Researcher: The target is a bacterial IrrE N-terminal-like domain-containing protein: MTTKSIISAALKLRREYGNIYNLIRDKGIILKYVDLDSSIRGLSVDNVIFINSSISSFEKEFVIAHEVGHYEFHDDSIRQFSKIEAFKGSREETQANLFATIFLQAKYKDCDNNDEIQKIINYVWCNYLNFK

The starting binder is an antibody Fv: VH: QVQLVQSGAEVKKPGSSVKVSCKASGGSFSYSEFHWVRQAPGQGLEYLGYIFPFVGFTNYNEKFKGRVTITADKSTSTAYMELSSLRSEDTAVYYCARRDLLSPRGSLEYWGQGTMVTVSS VL: DVVMTQSPLSLPVTLGQPASISCRSSQSLVRGGRSIWLYWFQQRPGQSPRRLIYKGSNRDSGVPDRFSGSGSGTDFTLKISRVEAEDVGVYYCMQSVQGIRTFGQGTKLEIK

Folding the sequences together gives this model.
Amino acid sequence: MTTKSIISAALKLRREYGNIYNLIRDKGIILKYVDLDSSIRGLSVDNVIFINSSISSFEKEFVIAHEVGHYEFHDDSIRQFSKIEAFKGSREETQANLFATIFLQAKYKDCDNNDEIQKIINYVWCNYLNFK
Amino acid sequence: QVQLVQSGAEVKKPGSSVKVSCKASGGSFSYSEFHWVRQAPGQGLEYLGYIFPFVGFTNYNEKFKGRVTITADKSTSTAYMELSSLRSEDTAVYYCARRDLLSPRGSLEYWGQGTMVTVSS
Amino acid sequence: DVVMTQSPLSLPVTLGQPASISCRSSQSLVRGGRSIWLYWFQQRPGQSPRRLIYKGSNRDSGVPDRFSGSGSGTDFTLKISRVEAEDVGVYYCMQSVQGIRTFGQGTKLEIK
């Protein structure tokens, strides 16, 4: 998968479904909120997305979109979207972040921000969307 | 080595319940799915459902919803399938099968030896 | 539910001759844009099922190279290039594109 193909697919899916919750419903993806270790945002297995119940509502939407990226482009192996990752910058995780950023129309923010999801969005902009 | 060893054969009366165990060894119990499949004499394979022990998630074939319960005990590395309100058509060999979620190979790589359940009056 | 339809249901074959088993699904078995979520199992008389082929065309460890899987979308084929006596049994296709797996009816392979 190329950067351009992921962007194109995310834009097409955004046009088709409007928001991530419509997409997961219409694709038959099962969404479950569970208590996970605080270092884990979510994980996906088969057509099931597990979201840590402790994360904020905005972070939940990004985490859901990230896992949908795996559903659209990656194998069905278990994946964790964690705050502490053994393989930083892995191709598949980067592709999922790119998908989520484009699908949600998330923007770069040049303000001081301790939001870890916003740091991920800014990284996508700087490294894959020709910003800065 | 991954191995699945099931409990022994059972003879049951209509209307009763049966609980079949599947003891797993090798691999990660928590990062596996445990699936249940049955086969009536002379018939094909029929899927019942699965459990993912890491989060305790279960998913059941709608045909058996309300009658099937799948559980797991992490401390003994054992999955269980319970089928209630038994009828004669529930007479079958019941298999557990395991999917290793740390592998890209996909579904149902390992199978237990099967457990014959006979429902007769 | 995804319906899986096998043909033929009975397949008598002469030793050393090729065999071919068809499996059709009621919907595409492609998920995530790349992989085929179709599996083939062999069940020898009196034994548990054994996985032969995973994700459309990949042979499991220890499966002879005379077995091959092919197909795409909704149409899939298991081929045995030269049938041997040990190949007697029932063959099942299975989909895992949905959370609830479904099997084909089975194809009984016999030596005539």
């Amino acid at each position: 998968m190329t950067t351009k193909s992921i962007i194109s697919a995310a834009l097409k899916l955004r046009r088709e479904y409007g928001n991530i919750y419509n997409l997961i419903r219409d694709k038959g993806i099962i969404l479950k909120y569970v208590d996970l270790d605080s270092s884990i945002r979510g994980l996906s297995v088969d057509n099931v997305i597990f979201i840590n119940s402790s994360i904020s509502s905005f972070e939940k939407e990004f985490v859901i979109a990230h896992e949908v990226g795996h559903y659209e482009f990656h194998d069905d192996s278990i994946r964790q979207f964690s705050k502490i990752e053994a393989f930083k910058g892995s191709r598949e995780e980067t592709q999922a972040n790119l998908f989520a950023t484009i699908f949600l129309q998330a923007k770069y923010k040049d303000c001081d921000n301790n939001d870890e999801i916003q740091k991920i969005i800014n990284y996508v902009w700087c490294n894959y969307l020709n910003f800065k | 080595q991954v191995q699945l060893v099931q409990s022994g054969a059972e003879v049951k009366k209509p209307g009763s319940s049966v609980k079949v165990s599947c003891k797993a060894s090798g691999g990660s119990f928590s990062y596996s799915e445990f699936h249940w499949v049955r086969q009536a004499p002379g018939q094909g394979l029929e899927y019942l459902g699965y459990i993912f022990p890491f989060v305790g998630f279960t998913n059941y074939n709608e045909k058996f919803k309300g009658r099937v319960t799948i559980t797991a005990d992490k401390s003994t590395s054992t999955a269980y399938m319970e089928l209630s309100s038994l009828r004669s058509e529930d007479t079958a060999v019941y298999y557990c099968a395991r999917r290793d979620l740390l592998s890209p190979r996909g579904s149902l790589e390992y199978w237990g030896q099967g457990t014959m359940v006979t429902v007769s009056s | 539910d995804v319906v899986m339809t096998q043909s033929p249901l009975s397949l008598p074959v002469t030793l050393g001759q090729p065999a071919s088993i068809s499996c059709r699904s009621s919907q595409s078995l492609v998920r995530g844009g790349r992989s085929i979520w179709l599996y083939w199992f062999q069940q020898r008389p009196g034994q548990s099922p054994r996985r032969l082929i995973y994700k459309g065309s990949n042979r499991d460890s220890g499966v002879p190279d005379r077995f091959s899987g092919s197909g795409s979308g909704t149409d899939f084929t298991l081929k045995i290039s030269r049938v041997e006596a040990e190949d007697v049994g029932v063959y099942y296709c299975m989909q895992s594109v949905q959370g609830i797996r479904t099997f084909g009816q089975g194809t009984k392979l016999e030596i005539k």

What does the site look like?

Modeller: The target's strands present a largely hydrophobic surface, including Ile30, Leu43, Val45, Val48 and Phe50. Its loops add Ile78 and the acidic Asp46, Asp75 and Asp76, and a helix supplies Tyr71, Glu72 and Phe73. I label binder residues heavy or light, so unlabelled ones are the target's. Numbering is sequential along each chain, not by an antibody scheme. All structures and outcomes here are computed, not measured.

Researcher: The starting design is our template. If heavy F57W were the only difference, would binding remain the same?

Modeller: No, it is predicted to decrease. Heavy Phe57, in CDR-H2, rests against Ile30, Lys32, Val48 and Phe50. Tryptophan may be too bulky for that patch, but the variant has no reliable pose to confirm this.

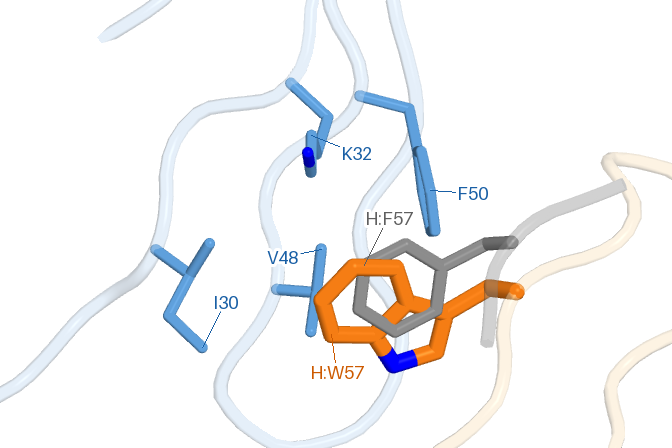
Heavy F57W, with the old side chain gray, the new one orange, and target Ile30, Lys32, Val48 and Phe50 blue. Throughout, dashed lines are the polar contacts of just the one model drawn; the text goes by what most predictions agree on, which may be fewer bonds.

Researcher: I'm thinking about heavy Y31H+Y50D+F57G+L102I. Worth it?

Modeller: Probably not; binding is predicted to fall sharply. In the template, heavy Tyr31 contacts Ile78 and Gln80, heavy Tyr50 grazes Asp46 and Val48, and heavy Leu102 brushes Ile78. The variant cannot be placed confidently. Deleting the heavy Phe57 ring and putting an acid near Asp46 are both plausible costs, though this round isolates neither.

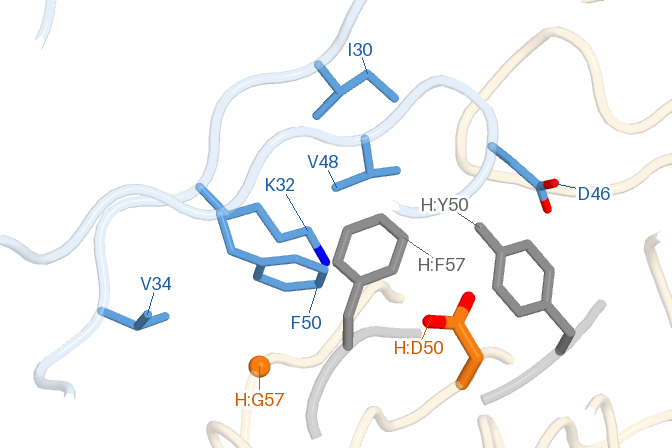
Heavy F57G and Y50D, with target Ile30, Lys32, Val34, Asp46, Val48 and Phe50.

Researcher: Is heavy F52L+F57L with light R31K+G33K harmful or helpful to the complex?

Modeller: Harmful, by prediction. The template's heavy Phe52 lies against Val45 and Phe50, light Arg31 leans on Tyr71, and light Gly33 just reaches Glu72. Two leucines may cover the strands less well than two aromatic rings, but the new pose is uncertain and any of the substitutions could contribute.

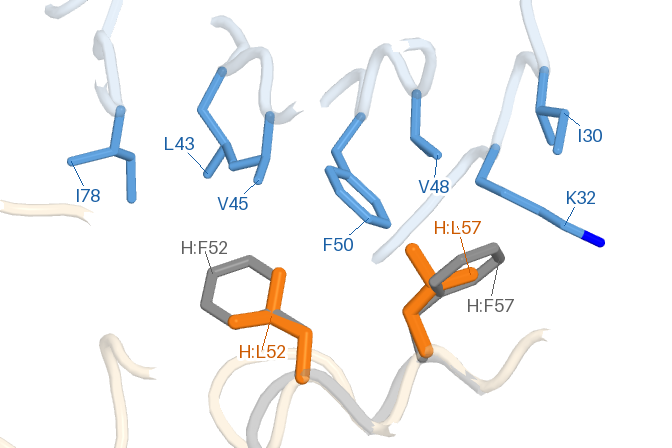
Heavy F57L and F52L laid onto the template's pose, with target residues including Ile30, Val45, Val48 and Phe50.

Researcher: Does heavy F57L alone make a stronger binder than the template?

Modeller: No, it is predicted to be weaker, again without a dependable pose. Since both leucine and tryptophan fall short, I infer that the patch around Val48 and Phe50 suits phenylalanine's size and flat shape, beyond simple hydrophobicity.

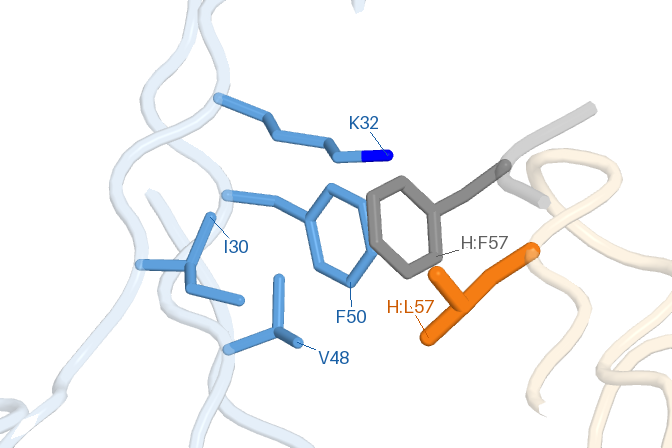
Heavy F57L, with target Ile30, Lys32, Val48 and Phe50.

Researcher: If light G33N were the only change, would binding stay the same?

Modeller: Yes, it is expected to stay about the same. Where glycine only skims Glu72, this CDR-L1 asparagine makes a backbone hydrogen bond with it, rests on Phe73 and bonds to that residue's backbone. The added contacts bring no clear gain, perhaps because polar groups must shed water to form them. The template stays.

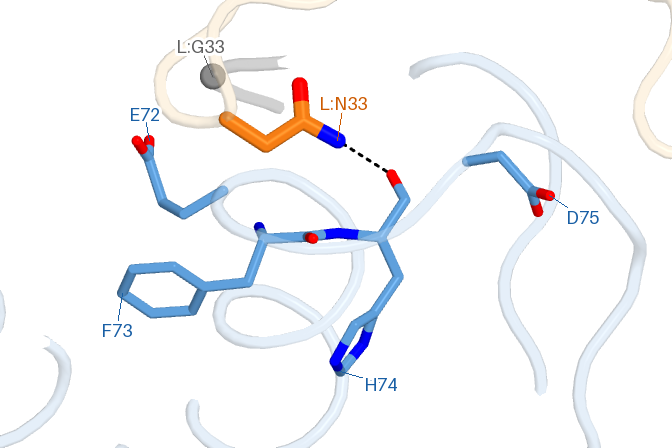
Light G33N, with target Glu72, Phe73, His74 and Asp75.

Researcher: Would heavy P104E be worth making?

Modeller: Not for binding; little change is expected. Heavy Pro104, in CDR-H3, has only glancing contact with Asp75 and Ser77. Glutamate brings a like charge near Asp75, which may be tolerated because the position is peripheral. It is not kept.

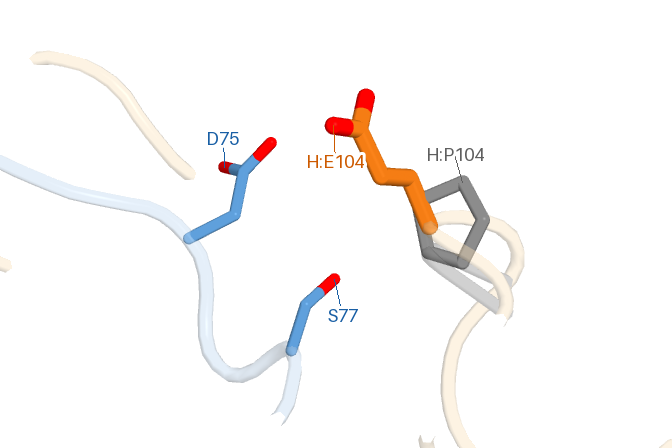
Heavy P104E, with target Asp75 and Ser77.

Researcher: Does light R31I help or harm the complex?

Modeller: It is predicted to harm it. Light Arg31 lies against Tyr71, while the isoleucine variant has no trustworthy pose. A short, branched hydrocarbon probably replaces a long, positive side chain poorly beside such an acidic site.

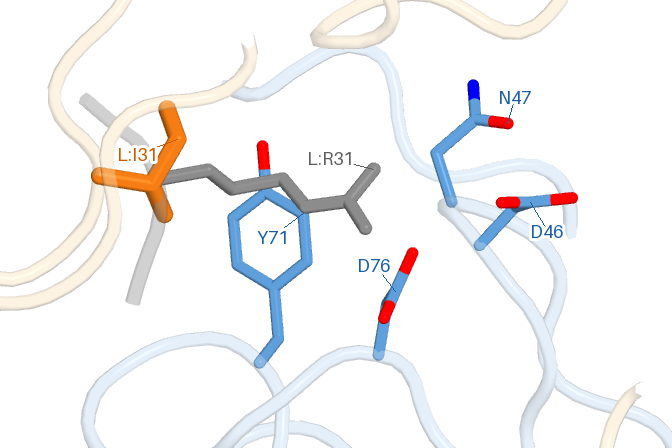
Light R31I laid onto the template's pose, with target Asp46, Asn47, Tyr71 and Asp76.

Researcher: Is the heavy Y31S variant a stronger binder than the template?

Modeller: No, the two are predicted to be about equivalent. In CDR-H1, heavy Tyr31 touches Ile78 and hydrogen-bonds to Gln80, whereas serine holds no steady contact. Heavy Arg99 also loses its salt bridge and hydrogen bond to Asp76, and heavy Leu101 its backbone bond with Ile78. The contacts don't explain why this costs so little. The tyrosine stays.

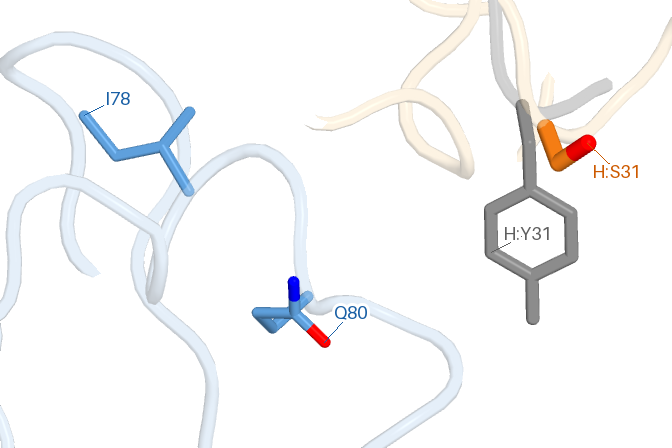
Heavy Y31S, with target Ile78 and Gln80.

Researcher: With heavy Y50F as the only difference, would binding be unchanged?

Modeller: No, modelled binding decreases. Heavy Tyr50, in CDR-H2, only grazes Asp46 and Val48, yet removing its hydroxyl leaves the pose uncertain. That suggests a polar group is useful beside Asp46.

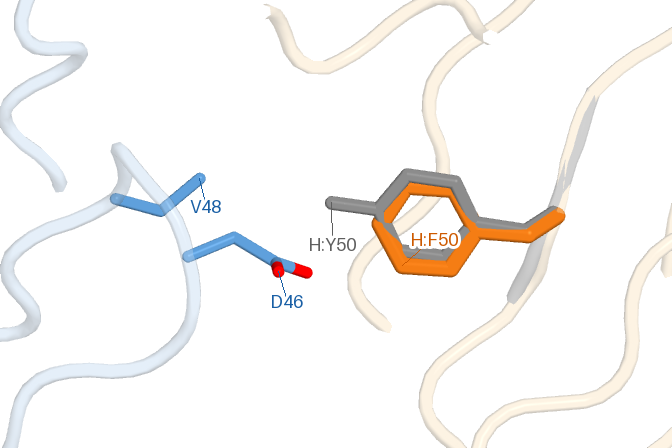
Heavy Y50F laid onto the template's pose, with target Asp46 and Val48.

Researcher: I'm considering heavy R99H. Worth it?

Modeller: Probably, yes. A gain in binding is predicted. Heavy Arg99, in CDR-H3, forms salt bridges with Asp46 and Asp76 and bonds to the Asp76 backbone. Histidine gives up the bridges, instead nestling against Asp76 and hydrogen-bonding to it. The compact ring may fit better, although the contacts alone don't account for the gain. This variant becomes the template.

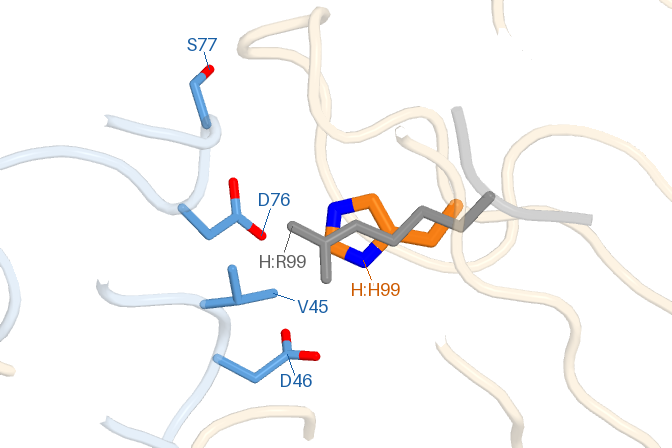
Heavy R99H, with target Val45, Asp46, Asp76 and Ser77.

Researcher: Is light S35T harmful or helpful?

Modeller: Helpful, in the prediction. Light Ser35, in CDR-L1, has no steady target contact, while threonine just reaches His74 and Asp75. Elsewhere, the backbone of light Gly99 loses a hydrogen bond to Asn47. Those changes explain little, though the extra methyl might steady the loop. The substitution joins the template.

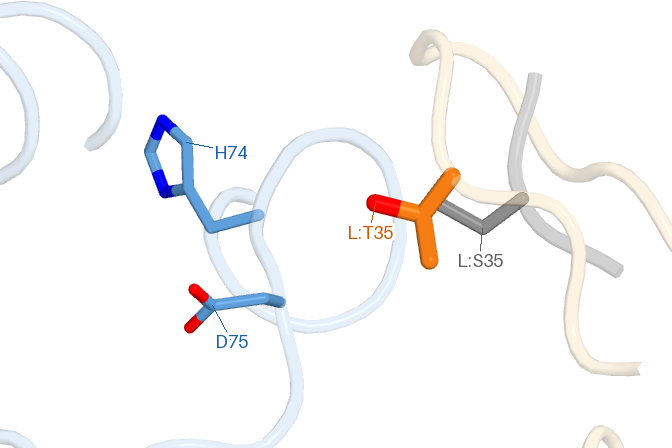
Light S35T, with target His74 and Asp75.

Researcher: Does heavy E33T+T58S+P104S with light G32N bind more strongly than that template?

Modeller: Yes, it is predicted to be stronger. Light Gly32 bonds to Glu72 through its backbone alone. Asparagine keeps the backbone-to-backbone bond, offers Glu72 a side-chain hydrogen bond, and settles against Ala9, Glu72 and Phe73.

Heavy E33T removes a negative charge near Asp46, leaving a threonine that brushes Val45, and heavy Tyr50 now rests on Asp46 and hydrogen-bonds to it. Heavy position 58 has no steady contact either way, and heavy Ser104 merely skims Asp75. Better helix packing and less repulsion are both plausible reasons, but the round cannot separate them. All four substitutions carry forward.

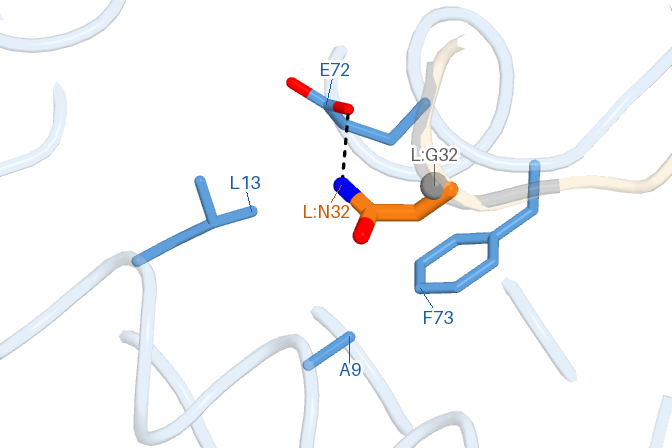
Light G32N, with target Ala9, Leu13, Glu72 and Phe73.

Researcher: If heavy L101N were the only difference from this template, would binding hold steady?

Modeller: No, it is expected to drop. Heavy Leu101, in CDR-H3, sits against Val45 and Ile78 and shares a backbone hydrogen bond with Ile78. Asparagine retains the Ile78 contacts but loses Val45, and heavy His99 lets go of Asp76. The small polar amide probably fills this space poorly.

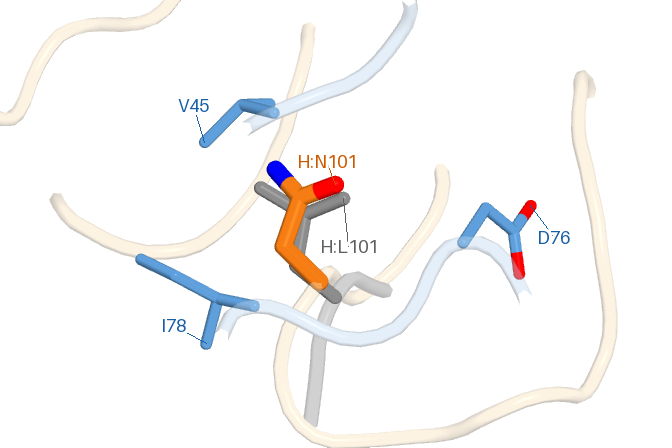
Heavy L101N, with target Val45, Asp76 and Ile78.

Researcher: What about heavy L101H? Is that worthwhile?

Modeller: Not for binding; no real change is predicted. Histidine preserves leucine's contacts and adds a hydrogen bond to the Asp76 backbone, while heavy Phe52 picks up Leu43. Taken with the asparagine result, this suggests that polarity is acceptable if the side chain still spans Val45 and Ile78. The template keeps leucine.

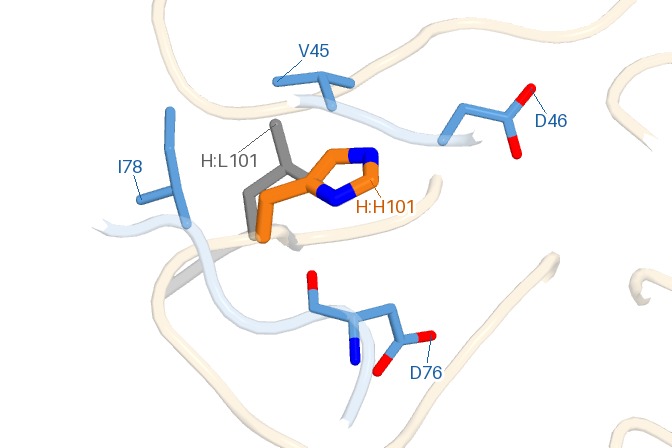
Heavy L101H, with target Val45, Asp46, Asp76 and Ile78.

Researcher: Is heavy F57L+S103M+G106K with light R31S harmful or helpful?

Modeller: Very harmful, according to the prediction. Heavy Leu57 keeps Val48 and Phe50 but misses Ile30 and Lys32. In this template, light Arg31 hydrogen-bonds to the side chain and backbone of Tyr71 and lies against Tyr71 and Glu72; serine loses all of that. Heavy positions 103 and 106 give up faint contacts with Ser77 and Asp76, respectively.

The pose also shifts: heavy Tyr31 moves from Ile78 to Ile40 and Leu43, heavy Phe52 gains Leu43, and heavy His99 leaves Asp76. Heavy F57L is unfavorable alone in an earlier template, but its share of this larger loss is unknown.

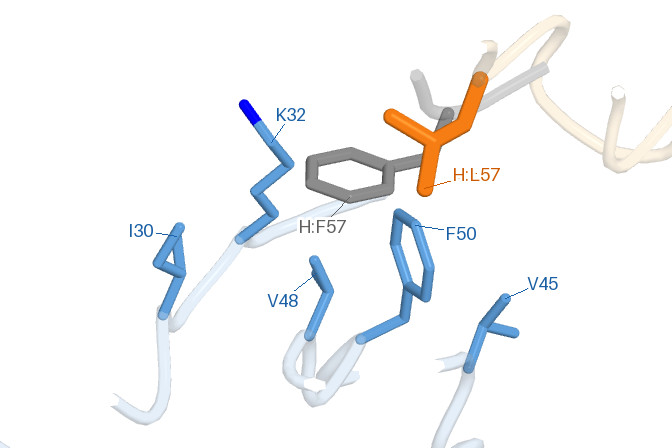
Heavy F57L, with target Ile30, Lys32, Val45, Val48 and Phe50.

Researcher: Which design ranks best overall?

Modeller: The one carrying heavy E33T+T58S+R99H+P104S and light G32N+S35T. It is predicted to bind far better than the start, with a confidently modelled interface. Its sequence is: VH: QVQLVQSGAEVKKPGSSVKVSCKASGGSFSYSTFHWVRQAPGQGLEYLGYIFPFVGFSNYNEKFKGRVTITADKSTSTAYMELSSLRSEDTAVYYCARHDLLSSRGSLEYWGQGTMVTVSS VL: DVVMTQSPLSLPVTLGQPASISCRSSQSLVRNGRTIWLYWFQQRPGQSPRRLIYKGSNRDSGVPDRFSGSGSGTDFTLKISRVEAEDVGVYYCMQSVQGIRTFGQGTKLEIK

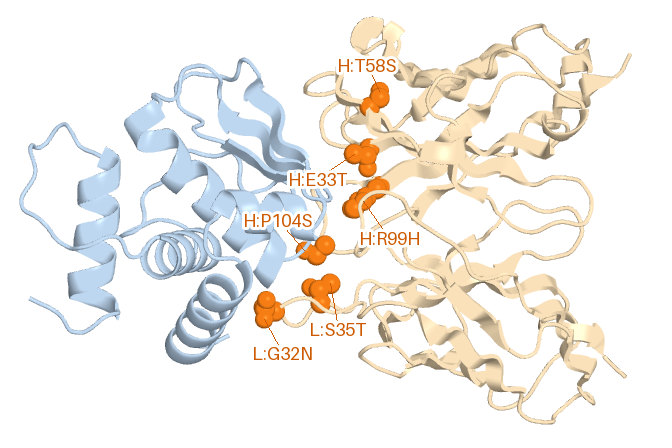
The whole final complex, with the target pale blue, the binder pale orange, and side chains that differ from the start as orange spheres.

Researcher: So what does this target want from a binder?

Modeller: Over the strands, the predictions favor hydrophobic cover from heavy Phe52, heavy Phe54, heavy Val55 and, with the clearest evidence, heavy Phe57. Heavy position 101 should reach both Val45 and Ile78, as leucine or histidine does.

At the acidic loops, they favor hydrogen-bonding rings, with heavy Tyr50 on Asp46 and heavy His99 on Asp76. Light Trp37 adds packing there, and light Lys55 and light Arg101 add salt bridges. Along the helix, the favored design uses polar side chains that also pack, light Arg31 and light Asn32.

The predictions argue against resizing heavy Phe57, removing the heavy Tyr50 hydroxyl, replacing light Arg31 with a short hydrophobe, or putting asparagine at heavy position 101. Acids near Asp46 also look best avoided, though that inference rests only on combined substitutions.